Engineer: The target is a bacterial membrane-bound, FAD-containing D-sorbitol dehydrogenase, possibly just one domain of it.

Target sequence: MDINSPELTEYFYDLSVTLTGFSRFHLQGTGQGELYFKTIHEVIGPNILIDLLKLFHEIDEAAKKSDDNLIRTNRLRLEILGSEQLGPIARNIIKLWYVATWYELPKDWREMYGTKTQDRTFIPSSTAYPEGLLWPAIGVNPPGAKSPGYATWSEEPLVGLPKSKKS

Starting nanobody, numbered sequentially along the chain: QVKLQESGGGLVQPGGSLRLSCASSVPFSGLLARGWYRQAPGKQRELVAGILRVGGIKYADSVKGRFTISRDDAKNTVFLQMNSLTTEDTAVYYCNALGFDDTDIDLYWGQGTQVTVSS

Modelled complex:
Amino acid sequence: MDINSPELTEYFYDLSVTLTGFSRFHLQGTGQGELYFKTIHEVIGPNILIDLLKLFHEIDEAAKKSDDNLIRTNRLRLEILGSEQLGPIARNIIKLWYVATWYELPKDWREMYGTKTQDRTFIPSSTAYPEGLLWPAIGVNPPGAKSPGYATWSEEPLVGLPKSKKS
Amino acid sequence: QVKLQESGGGLVQPGGSLRLSCASSVPFSGLLARGWYRQAPGKQRELVAGILRVGGIKYADSVKGRFTISRDDAKNTVFLQMNSLTTEDTAVYYCNALGFDDTDIDLYWGQGTQVTVSS
Repeated sequence: MDINSPELTEYFYDLSVTLTGFSRFHLQGTGQGELYFKTIHEVIGPNILIDLLKLFHEIDEAAKKSDDNLIRTNRLRLEILGSEQLGPIARNIIKLWYVATWYELPKDWREMYGTKTQDRTFIPSSTAYPEGLLWPAIGVNPPGAKSPGYATWSEEPLVGLPKSKKS
Repeated sequence: QVKLQESGGGLVQPGGSLRLSCASSVPFSGLLARGWYRQAPGKQRELVAGILRVGGIKYADSVKGRFTISRDDAKNTVFLQMNSLTTEDTAVYYCNALGFDDTDIDLYWGQGTQVTVSS
């Protein structure tokens, strides 16, 4: 599969919906999906990114065939988030969406798998920062609601709320 | 568990200034973001200002040019300098912190401090 295939953009949004707990409509509405896809591709290269996106697509299709969202959640946890190779990337995708920031990958990861020299913590674009999911997530959160993330896939997010805790 | 302690609220005349402080039990290096929200009676809680660990700052349009968010990382404290206050700024002001625990986004809130702007 070629890195420029339009299916990979669709797989990226499918993965991002599951990782962030925000709807595809909201994620597309930020206008940042292409920028984040390009950011990941430029840091880690096409091969690992394609492997990640194809693996999630297979997980998502299995969950759809079984009509069982627990398949999606459990396999994401074990095969992607629990992977020494793919887990750090998936966690960075969450941070890209929420705080518009690519965080430097662990040193051992870079030594094992290799990255381009621009694997540094940075904000990919000034236009991405205002569109971060952090801002709507803070706005209105029902008391006791869990933070968005893979563990909350069963509920559609409302704009603006992770879990609220008072000190 | 992150604990946040606000201070600096009070009563002030229109055109006046206040400085809010929010101390955190954890360093900013353990968080992704800090910020200030406010809630006026009968209204929804709204963003006032936010600051990312990496330095990005966002203000609500209604406070741009009048309010300044800043940080003192040595004291784990974030500040909100509020100038040119109007009665529309009357609200309870809450500080917050955004944590990231593996894959979960966690928000922590202070108890709030009242700001009242009246003649």

Analyst: All structures and binding effects here are computed predictions, not measurements.

Engineer: Briefly, what does V54Y+L107A+Y108F do to binding?

Analyst: Essentially nothing is predicted, so the start remains the running best. In CDR2, Y54 trades valine's contacts with target T101 and I123 for Y103 and T121. In CDR3, A107 and F108 keep no steady contact, giving up target I138, K163 and K165. Those losses are either cheap or offset.

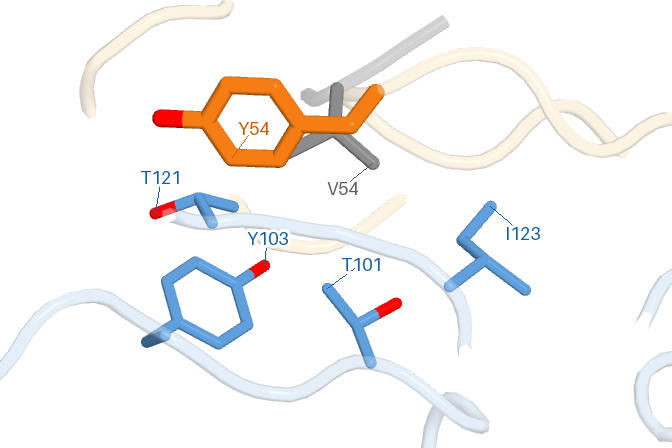
V54Y near target T101, Y103, T121 and I123, with the old side chain gray, the new one orange and target residues blue. Dashes in these pictures mark polar contacts in a single prediction; the description keeps to bonds found in a majority of the models.

Engineer: How does R53Y+I57H+K58F bind compared with the running best?

Analyst: More weakly, by prediction, and it cannot be placed reliably. Before, these CDR2 residues touched target Y103 and W135 and hydrogen-bonded to Y129 and P130. Phenylalanine cannot replace K58's side-chain hydrogen bond to the P130 backbone, which may contribute.

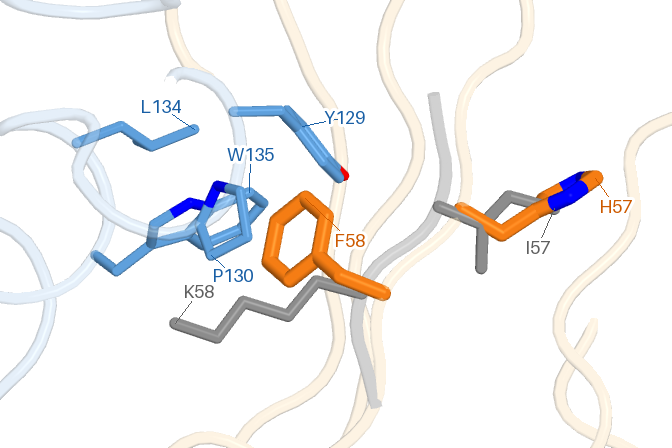
K58F and I57H laid onto the earlier design's pose, near target Y129, P130, L134 and W135.

Engineer: Is G30D+G56R+L107Q likely to harm binding?

Analyst: No, it is predicted to help, and becomes the running best. G56 offered only a backbone hydrogen bond to target Y129, whereas R56 lays its long side chain against I123 and P130. Q107 gives up leucine's backbone bonds to target K163 and K165, but stays against I138 and hydrogen-bonds to its backbone. Position 30, in CDR1, has no steady contact either way. The binder also resettles, so no substitution earns sole credit.

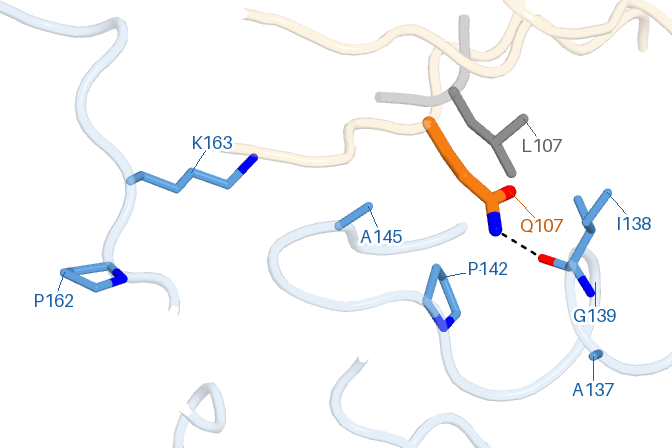
L107Q near target A137, I138, G139 and K163.

Engineer: Does L98V+T103L+I105V undermine what the running best does well?

Analyst: Yes, predicted binding falls. Within CDR3, V98 keeps target I138 and adds L134, while L103 reaches L81 where threonine only grazed R77. But V105 loses isoleucine's firm contact with target I94 and Y98, and as the binder moves, its L32 leaves target K95. These losses may outweigh the gains.

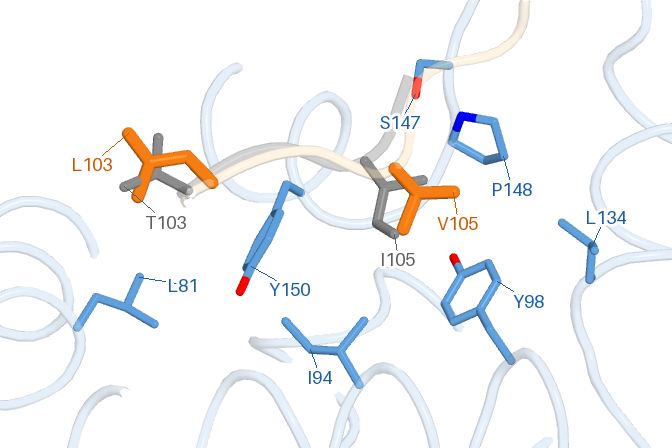
T103L and I105V near target L81, I94, Y98 and L134.

Engineer: Is G50T+L98V+I105F a gain or a loss?

Analyst: Seemingly a large loss, with no dependable binding arrangement predicted. Binder G50 lay just beside target W135, L98 against I138, and I105 against I94 and Y98. Added bulk at 50 or 105 could crowd those surfaces, though that is only an inference.

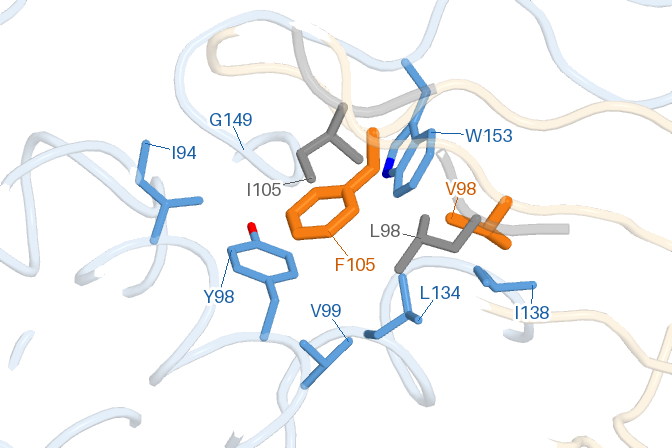
I105F and L98V near target I94, Y98, L134 and I138.

Engineer: Does G50W+L52I+D104M bind more tightly than the running best?

Analyst: No, far less tightly in the prediction, and its placement is uncertain. Binder L52 covered target V99 and W135, and D104 touched K163 and hydrogen-bonded to S164, a bond methionine is poorly suited to make. Both variants enlarging G50 fare badly, so room beside target W135 may be scarce.

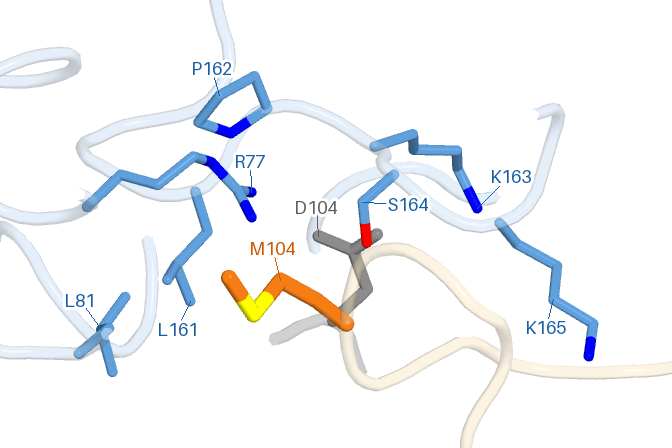
D104M laid onto the earlier design's pose, near target R77, K163 and S164.

Engineer: What about I51D+I57Q+D102S?

Analyst: It greatly impairs predicted binding, leaving no trustworthy pose. Binder I51 and I57 only brushed target W135 and E131, while D102 formed a salt bridge with R91. Serine removes that charge, but position 51 usually faces a nanobody's core, where aspartate could disturb the fold. The cause is unresolved.

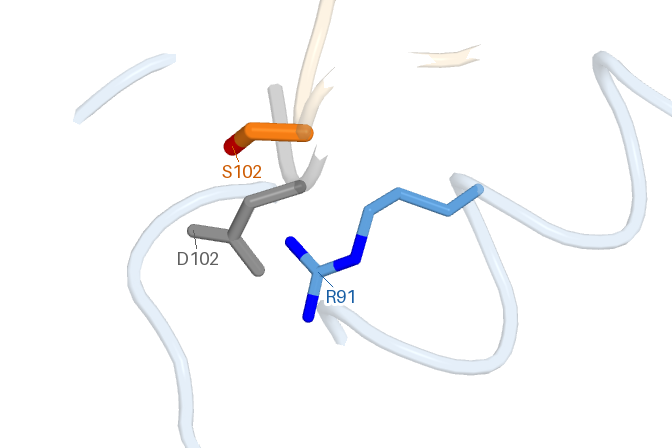
D102S near target R91.

Engineer: How does R53S+D102G+I105V compare with the running best?

Analyst: It is predicted to bind more tightly, and takes over. Surprisingly, the substituted residues all lose contact: S53 gives up arginine's hydrogen bond to target Y103, G102 drops the R91 salt bridge, and V105 keeps Y98 but not I94. Smaller residues may let the binder seat differently, since its Y37 now meets target I138, and its R56 and K58 meet Y129. That salt bridge appears dispensable.

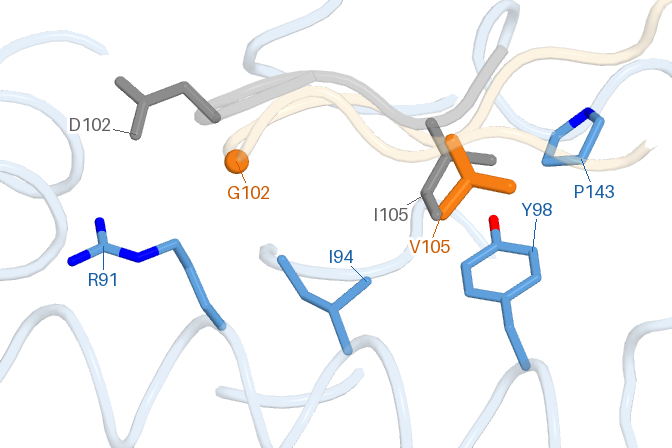
I105V and D102G near target R91, I94 and Y98.

Engineer: Is V54H+D106S+Q107M likely to be harmful?

Analyst: Yes, it is predicted to be very harmful. Yet H54 keeps target T101 and I123 and adds a hydrogen bond to T101. S106 stays by target K165 and hydrogen-bonds to it, and M107 keeps I138 while adding A137 and backbone bonding to K165. The binder moves, but the contacts do not explain the drop.

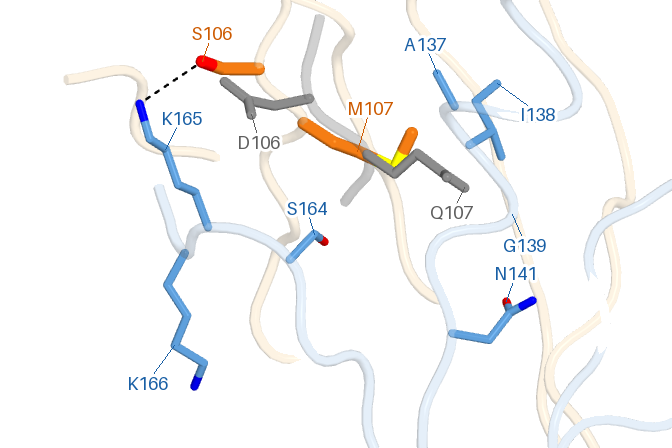
Q107M and D106S near target A137, I138 and K165.

Engineer: Does I57L+L98I+Q107Y undercut the running best?

Analyst: Yes, modelled binding weakens. Position 57 still skims target Y129, and 98 still meets L134. Y107 spreads beyond target I138 to Y98, S147 and P148, while binder D106 loses K165. The ring may reposition CDR3, so touching more of the target need not mean fitting it better.

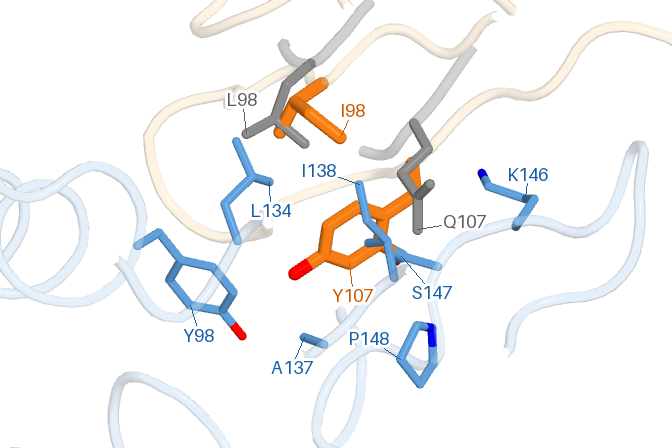
Q107Y and L98I near target Y98, L134, I138, S147 and P148.

Engineer: Would you call L98Q+T103R+V105L a gain or a loss?

Analyst: A large predicted loss. T103 lightly touched target L81 and I94, whereas R103 brings its positive charge close to target R77, where repulsion is likely. Q98 puts a polar amide against hydrophobic target L134 and I138. L105 keeps target Y98 and adds L134, so the other substitutions are the more obvious suspects.

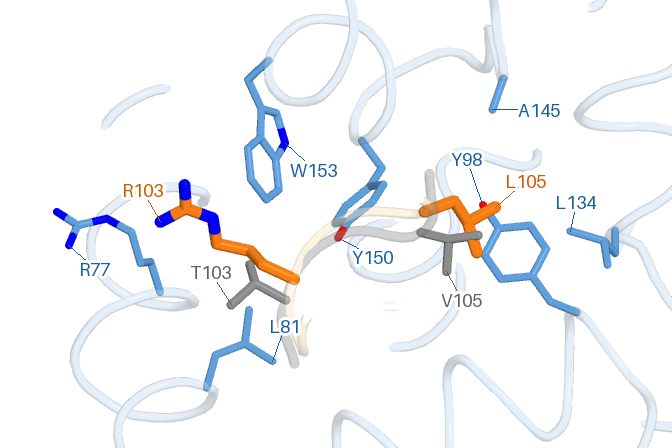
V105L and T103R near target R77, L81, Y98 and L134.

Engineer: Does L32Q+N96H+D104N bind more tightly than the running best?

Analyst: No, it is expected to bind far less tightly. In CDR1, Q32 retains target V99 and Y103 but loses leucine's contact with K95. H96 presses closer to target I138, and N104 loses a faint contact with S147. Binder F100 also leaves target R91, so a looser hold on the helix carrying R91 and K95 may be responsible.

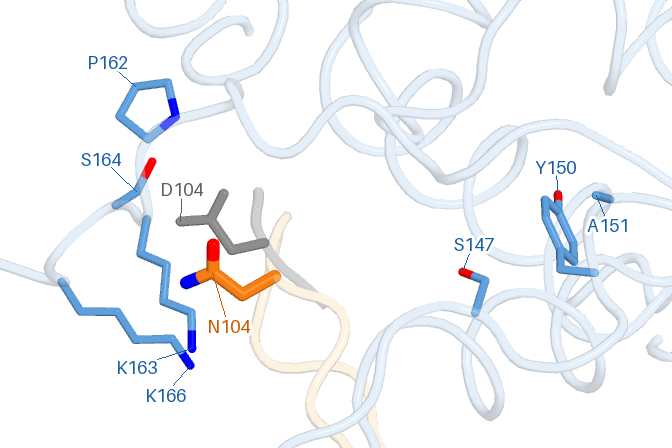
D104N near target S147, K163 and S164.

Engineer: And the effect of L52D+L98G+D101P?

Analyst: Predicted binding is badly impaired, and no convincing complex emerges. Binder L52 rested on target V99 and L98 on L134; a charge and a glycine would strip away that hydrophobic cover. D101 had no steady contact, but proline could constrain CDR3.

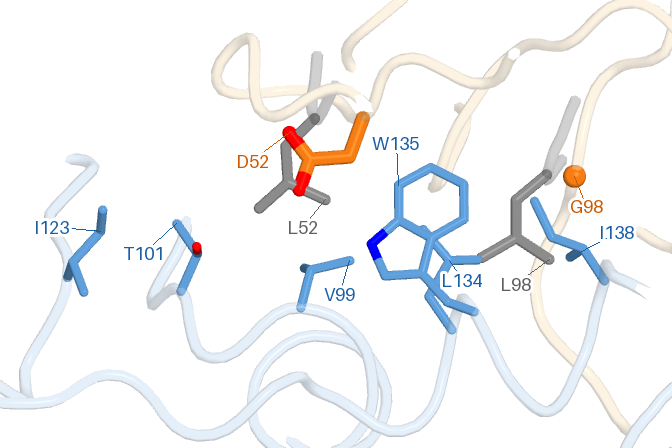
L52D and L98G near target V99, L134, W135 and I138.

Engineer: How does F100L+T103L+D106Y bind relative to the running best?

Analyst: More tightly, by prediction, making it the running best. Where threonine only skirted target L81 and I94, L103 nestles among L19, L76, L81, A90 and I94, a hydrophobic pocket suited to leucine. L100 preserves phenylalanine's contacts with target R91, I94 and K95, and Y106 stays against K165. Binder G102 and S53 gain hydrogen bonds to target R91 and Y103, respectively. Filling the pocket is a plausible explanation, but T103L also appeared in a losing variant, so its neighbours probably matter.

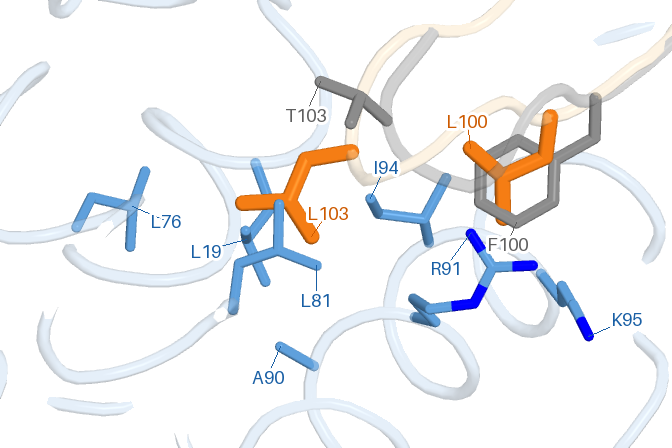
T103L and F100L near target L19, L76, L81, A90, R91, I94 and K95.

Engineer: Is V105L+Y106S+Q107L likely to hurt binding?

Analyst: Yes, severely, according to the prediction. L105 keeps target Y98, but S106 lets go of K165, and L107 retains I138 without glutamine's hydrogen bond to S147. Binder L103 also loses target A90 and I94, and G102 its bond to R91. These changes seem to loosen the neighbouring residues' hold on the pocket.

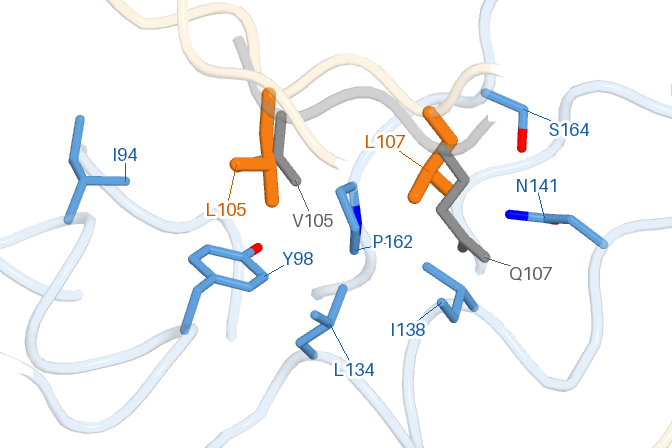
Q107L and V105L near target I94, Y98, L134 and I138.

Engineer: Which design comes out best overall?

Analyst: The one carrying G30D+R53S+G56R+F100L+D102G+T103L+I105V+D106Y+L107Q. It is predicted to bind far better than the start, with a confidently modelled interface.

Final sequence: QVKLQESGGGLVQPGGSLRLSCASSVPFSDLLARGWYRQAPGKQRELVAGILSVGRIKYADSVKGRFTISRDDAKNTVFLQMNSLTTEDTAVYYCNALGLDGLDVYQYWGQGTQVTVSS

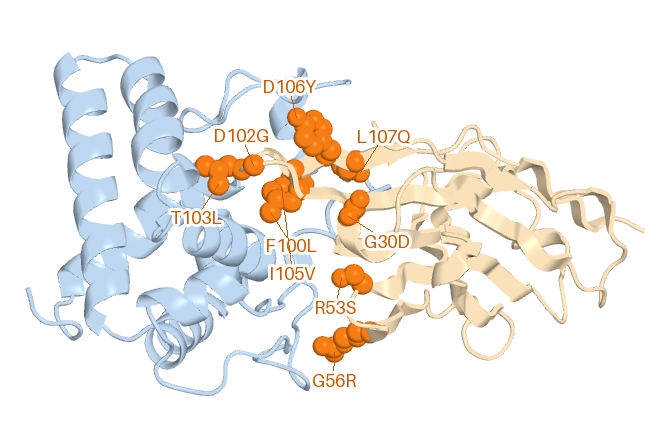
The final complex, with the target pale blue, the binder pale orange and side chains that differ from the start as orange spheres.

Engineer: What does this target want from a binder?

Analyst: The predictions favor hydrophobic cover of its helices and neighbouring loops. In CDR3, that means leucine at 103 in the pocket around target L81 and I94, leucine or phenylalanine at 100 along R91 and K95, and compact valine at 105 against Y98. Binder L98 covers target L134 and I138, and every variant replacing it fares worse. Binder L32, L52 and V54 cover the stretch from target K95 to Y103, while framework Y37, L47 and W109 meet W135 or I138.

Around these, the favored design has long side chains: R56 against target I123 and P130, K58 paired with E131, Y106 against K165, and Q107 hydrogen-bonded to S147. Binder D104 pairs with target R77, and small residues serve at 53 and 102.

The predictions argue against bulk at binder 50, polar replacements at 32, 51, 52 or 98, positive charge near target R77, leucine or phenylalanine at 105, and hydrophobic replacements for Q107. Because substitutions always came in groups, each preference remains an inference.